# Tuning a minibinder against a fungal cytoplasmic protein

Target sequence: MSSAPVPEYNPQHEENHQILGSERNPITNATLTIRIIKSFEFRTQKSMVLKGINLELITVNELMNLVREEVKKQSGYKPYRTLVLDTMKLYTVAHGHKTTNLIINLDHDEWILDPTKTLKEIGAQNETEISFFNRESYDKFKANPEIKWD

Starting binder: EAAFDPENYILNVDVFYDDELGRYLVTIQIRDKETGRIVWEKERYTSNINGVIYIPAPPGGQESRSFRQEDVLVTISYDPEKEEFIITLRR

Predicted structure:
Amino acid sequence: MSSAPVPEYNPQHEENHQILGSERNPITNATLTIRIIKSFEFRTQKSMVLKGINLELITVNELMNLVREEVKKQSGYKPYRTLVLDTMKLYTVAHGHKTTNLIINLDHDEWILDPTKTLKEIGAQNETEISFFNRESYDKFKANPEIKWD
Amino acid sequence: EAAFDPENYILNVDVFYDDELGRYLVTIQIRDKETGRIVWEKERYTSNINGVIYIPAPPGGQESRSFRQEDVLVTISYDPEKEEFIITLRR
């Protein structure tokens, strides 16, 4: 009895989001999910969950530094340590929008975050997801969004 | 009930060579095409990269794709009779 990976083996985080995250934690003690993108062409990424973040105080730049430090510390992120991570973009699943890349919306450049703003100022809430990647790689892929296959 | 319908899900493979350990790290991820979220993931270190990995999935898999990462040829295909993704790794 072979099963599809999803019905019997769903990631716990996806099945446990029955309640709006903003209703569970105040913005002064929020949980964020950072989607660290290794490759747009190969669609590789790894998510990092950060807890206890005060969205009223932390700036986007400070969040970037925090994530870079955690990538260096945690063994599961070893493939990501050579990346130049310099850009954050708000991640949202917009109903009725179809994205061909599947990792990130390649349109809506207004969702790219200003490093000097606090997370509250850019509209982050508890359980907000944010993509973190290299801008040059993003721009190159956006200009020519072919998936590289041999 | 939600199954891994290939029209709604895609399988991605990442190969990383860890030169400190002298081993490859193979990461297999299944992603929801509409949300972009990873709904299933498995990682495995191996010193011998050549091999075949089978992942059960319902009918309607994607067409065969090949690409090279870390000098490893990665082929992803779907076998409808066995209802499995087949991942072939060859250096």

Nothing here comes from the bench: structures and effects on binding are all computed predictions.

## N12D and V13I

Would you expect N12D with V13I to help the binder engage its target? No, the pair should hinder it badly. On the binder's first strand, N12 grazes target F42 and R43, and V13 grazes target T44. The mutant has no reliable docked position, and such light contacts don't explain why.

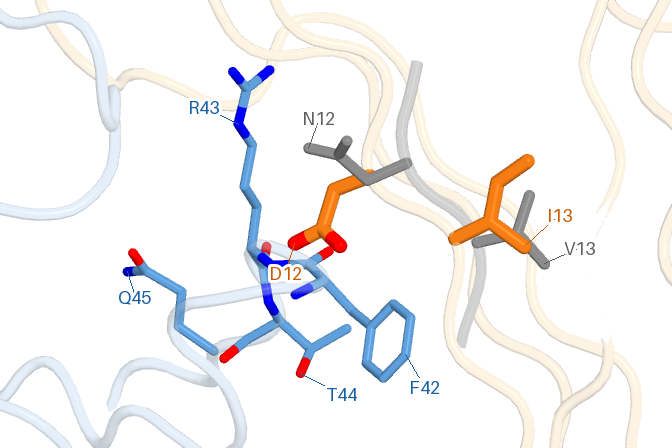
N12D and V13I overlaid on the earlier pose near target F42, R43 and T44, with old side chains gray, new ones orange and target residues blue. Dashes in these pictures mark polar contacts in a single prediction; the discussion ignores those that don't recur across predictions.

## L25V and F67L

Is L25V with F67L better, worse or the same as the starting binder? Far worse, by prediction. Binder L25, on strand 2, rests against target P79, while F67, on strand 5, meets target F42 and W149. Smaller side chains may cover these rings poorly, but the mutant cannot be placed confidently, and neither substitution can be singled out.

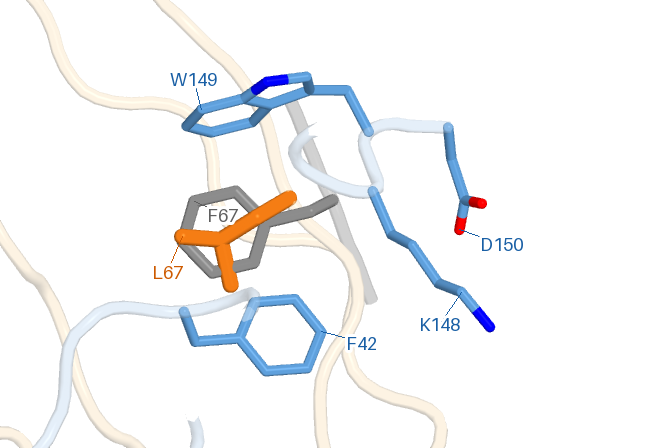
F67L overlaid on the earlier pose beside target F42 and W149.

## F67D

Is F67D likely to make the binder stickier? No, it is predicted to be less sticky. A short, charged aspartate probably makes a poor partner for target F42 and W149, and no dependable pose emerges. The starting design stays.

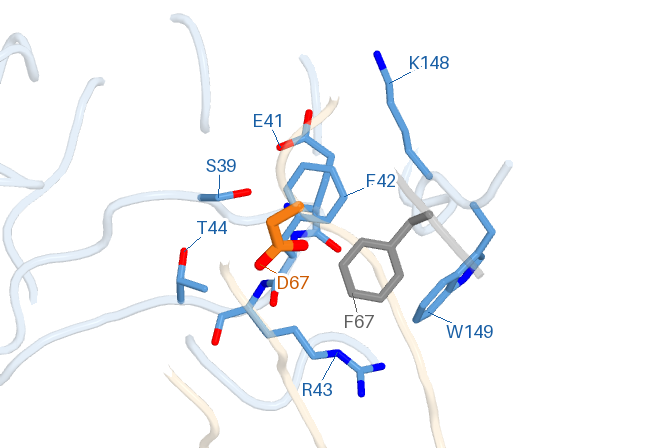
F67D superimposed on the earlier pose near target F42, R43 and W149.

## I30Y

Is I30Y an improvement or a regression? A predicted regression, with uncertain docking. Binder I30 has no lasting target contact, but its strand 2 neighbors Q29 and R31 both hydrogen-bond to the target's backbone. A bulky tyrosine might disturb their placement.

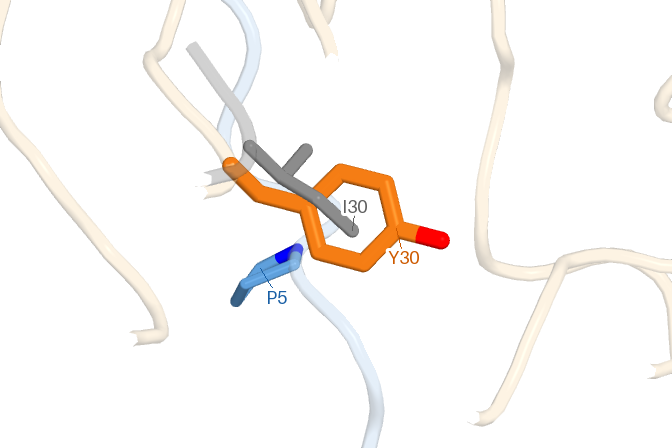
I30Y, shown with target P5.

## I38E

Does the binder become less sticky with I38E? No, it is predicted to become much stickier. In a binder loop, isoleucine leans on target Q45. Glutamate instead lies against target K46 and hydrogen-bonds to both the backbone and side chain of target S47. This polar strand seems to reward a hydrogen-bond acceptor, which isoleucine cannot supply.

The pose also shifts. Binder N12 gains hydrogen bonds to the backbone of target F42 and R43, and the backbone of binder G36 gains one to target Q45. Binder R31 loses its hydrogen bond to target Q45 and its contact with target L102, but escapes the like charge of target R35. This mutant becomes the best design so far.

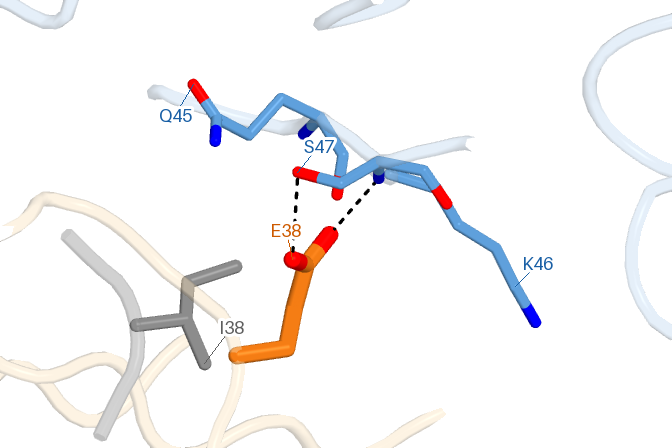
I38E alongside target Q45, K46 and S47.

## E34Q

Should adding E34Q help engagement? No, it is expected to hinder it. Binder loop residue E34 brushes target V93 and K98; glutamine brushes only V93, and the pose moves. Removing the negative charge may cost a weak attraction to the lysine.

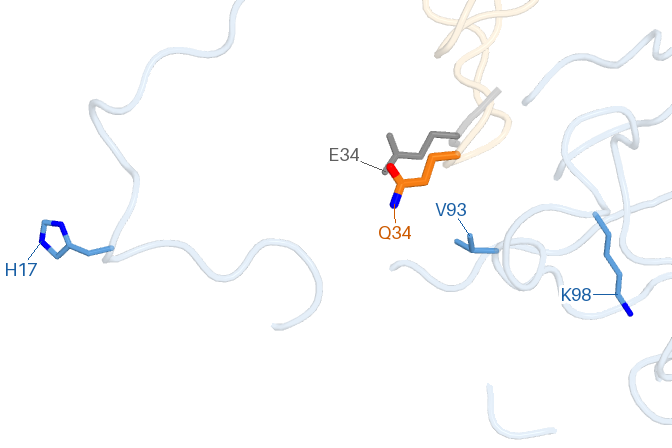
E34Q near target H17, V93 and K98.

## L25V and Q29N

How does L25V with Q29N compare with the best design so far? It is predicted to be far worse, with no trustworthy pose. Binder L25 covers target P79, and binder Q29 hydrogen-bonds to the backbone of target Q45. Both replacements are a carbon shorter and may not reach. L25V now features in two large setbacks, though never alone.

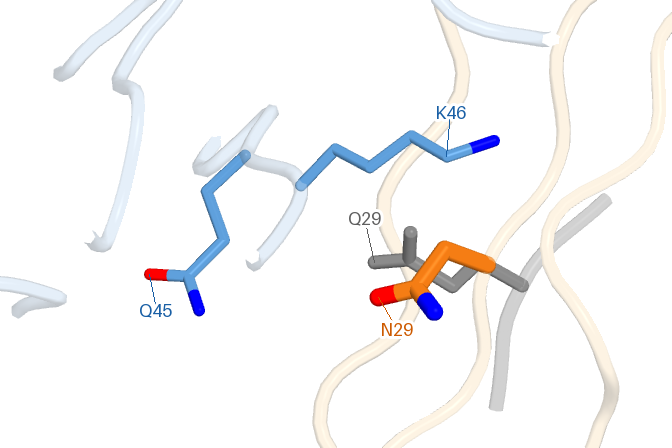
Q29N overlaid on the earlier pose beside target Q45 and K46.

## L21E and F67R

Are L21E and F67R likely to make the binder stickier? Yes, the prediction is stickier. Binder loop residue L21 has no consistent contact, whereas glutamate just reaches the oppositely charged target K78. Binder R67 keeps phenylalanine's contacts with target F42 and W149, plausibly because arginine's long chain and flat, positive tip suit aromatic rings. Binder D14 also gains a hydrogen bond to target T44. The credit cannot be divided, and both substitutions are carried forward with I38E.

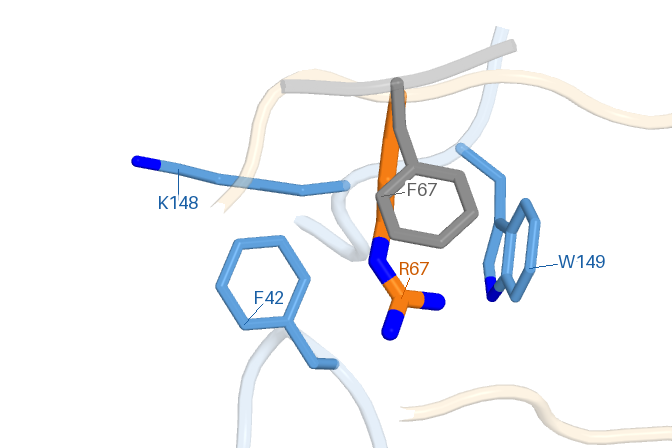
F67R beside target F42, K148 and W149.

## E41P

Is E41P a step forward or back? A large predicted step back, leaving the docking unresolved. Binder E41, on strand 3, forms a salt bridge with target K46. Proline has neither the charge nor a backbone NH, so it may both break that pairing and distort the strand.

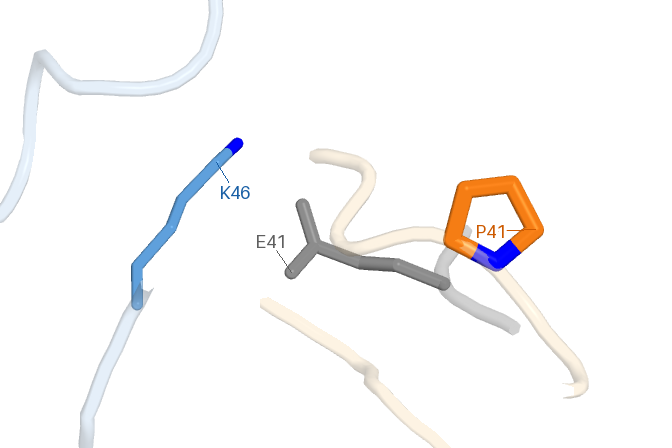
E41P superimposed on the earlier pose near target K46.

## R44K

Does R44K make the binder less sticky? Yes, according to the prediction. Neither side chain at this strand 3 position touches the target steadily. Yet binder V13 loses contact with target W149, and the backbone of binder G36 loses its hydrogen bond to target R35, suggesting an indirect effect.

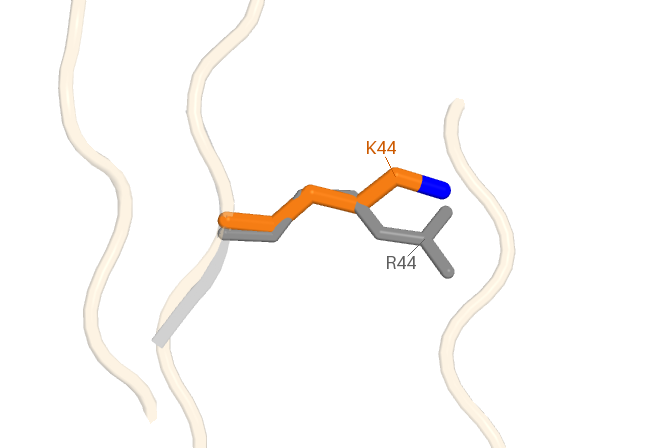
R44K, with no target residue close enough to show.

## V13A

Would you expect V13A to help engagement? No, modelled binding weakens. In the best design so far, binder V13 nestles against target W149, which alanine hardly reaches. The tryptophan probably benefits from valine's extra nonpolar surface. Binder D14's hydrogen bond to target T44 also disappears.

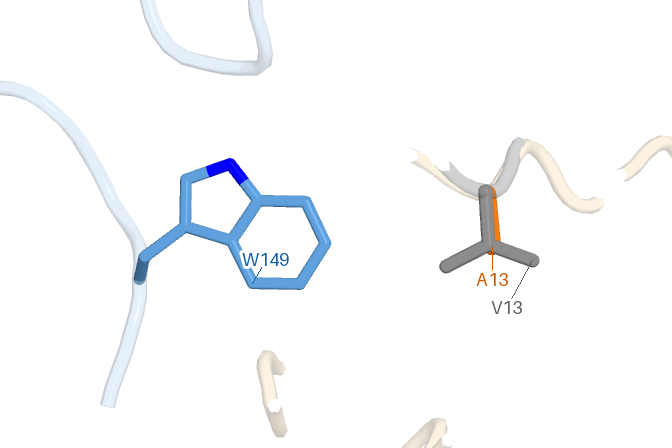
V13A next to target W149.

## R31I

Is R31I better, worse or the same for binding? Far worse, as computed. Binder R31 hydrogen-bonds to the backbone of target R43 and lies along target Q45. Isoleucine only skims both, so arginine's reach and hydrogen-bond donors appear important. New contacts from binder I10 and K33 to target L102 do not compensate.

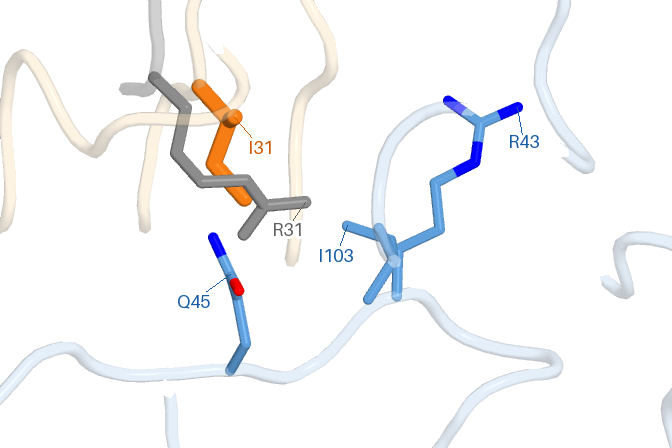
R31I near target R43, Q45 and I103.

## P6S and R67D

Is P6S with R67D likely to be stickier? No, it is expected to be less sticky. Binder loop position 6 makes no stable contact either way. Binder D67 still meets target F42 and W149, adding contact with target K148 and a hydrogen bond to W149's backbone, while binder D14 loses its bond to target T44. Extra contacts need not mean a better design.

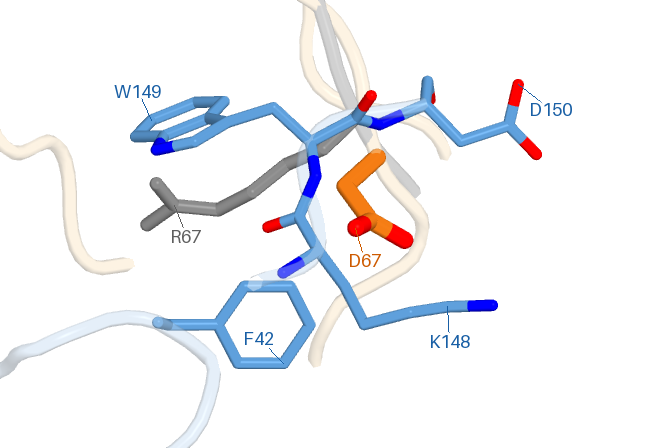
R67D among target F42, K148, W149 and D150.

## E34K and R67D

Is E34K with R67D an improvement or a regression? A predicted regression. Binder position 34 grazes target V93 before and after, and D67 again meets both target rings and bonds to W149's backbone. Binder R65 and V74 gain interactions with target W149, while binder D14's bond to target T44 goes. Neither substitution is isolated here, but every mutant carrying D67 has fared worse.

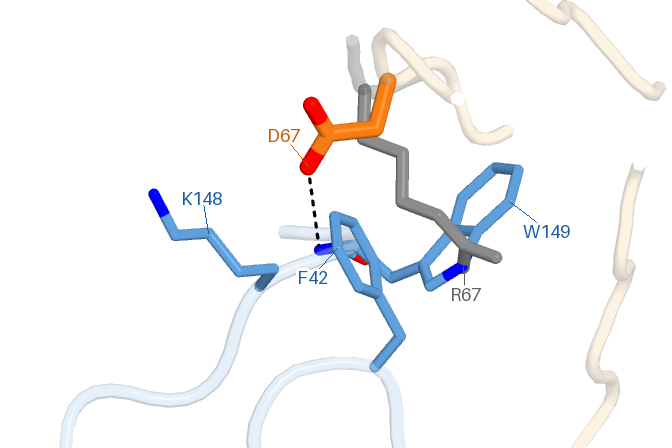
R67D beside target F42, K148 and W149.

## E21R

Does the binder lose stickiness with E21R? Yes, the predicted loss is large, and no convincing pose remains. Binder E21 lightly touches target K78, which forms salt bridges with binder D18 and E20. An arginine here may repel that lysine and disrupt the acidic cluster.

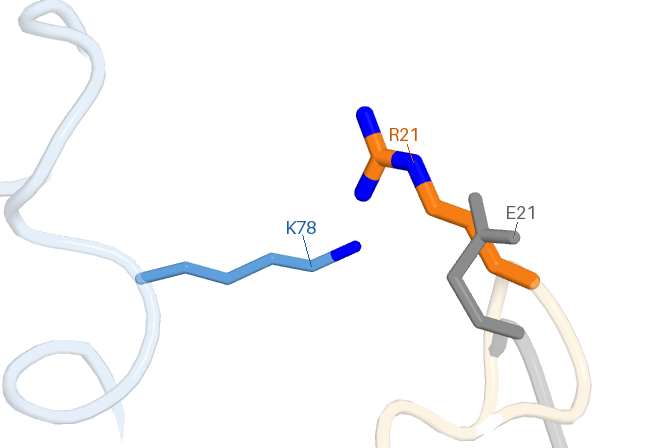
E21R overlaid on the earlier pose near target K78.

## R65H

Would R65H help the binder engage? No, predicted engagement is about the same, and R65 stays. On strand 5, arginine rests on target W149, while histidine has no persistent contact. Binder V13 also leaves W149, and binder D14 and T35 lose hydrogen bonds to target T44 and Y91, respectively. The contacts don't explain why these losses are tolerated.

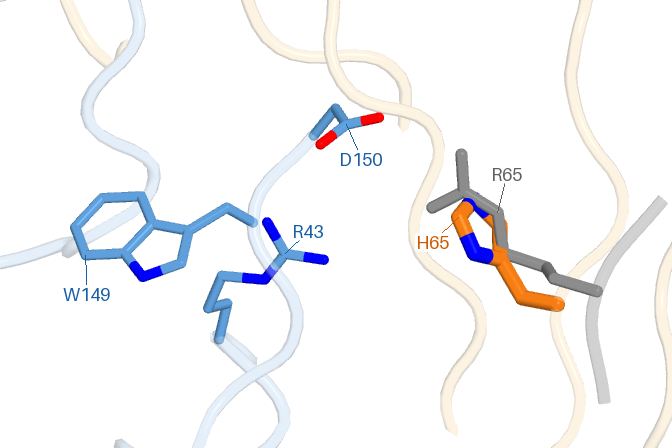
R65H near target R43, W149 and D150.

## What this target wants

The best design overall carries L21E, I38E and F67R. It has a confidently modelled interface and is predicted to bind far better than the start.

Final sequence: EAAFDPENYILNVDVFYDDEEGRYLVTIQIRDKETGREVWEKERYTSNINGVIYIPAPPGGQESRSRRQEDVLVTISYDPEKEEFIITLRR

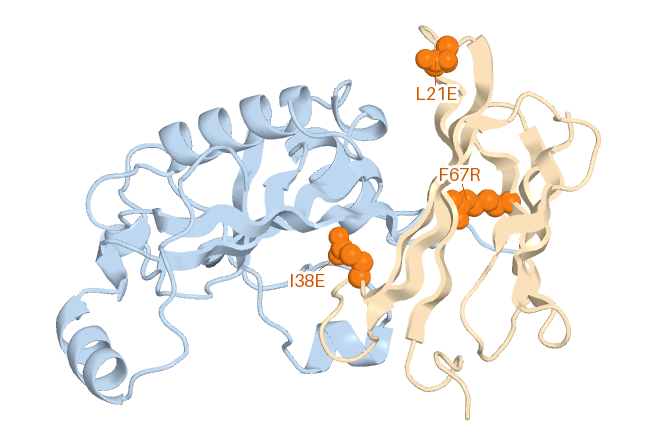
The final complex, with the target pale blue, the binder pale orange, and L21E, I38E and F67R as orange spheres.

The predictions favor polar partners along the target's R43–S47 strand. The clearest evidence is for glutamate at binder position 38, bonding to target S47, and arginine at 31, reaching target R43's backbone. Binder N12 and Q29 add hydrogen bonds, and E41 pairs with target K46.

Elsewhere, they favor acids near target lysines: binder D14 at K38, and binder D18, E20 and E21 around K78. The target's rings appear to want substantial side chains, with binder F16 and L25 on P79, valine at binder 13 against W149, and arginine or phenylalanine at binder 67 across F42 and W149.

On the binder, the predictions argue against aspartate at 67, arginine at 21, proline at 41, shortening 13 or 31, and removing the acid at 34. They also favor keeping I30 and R44, even though neither steadily touches the target.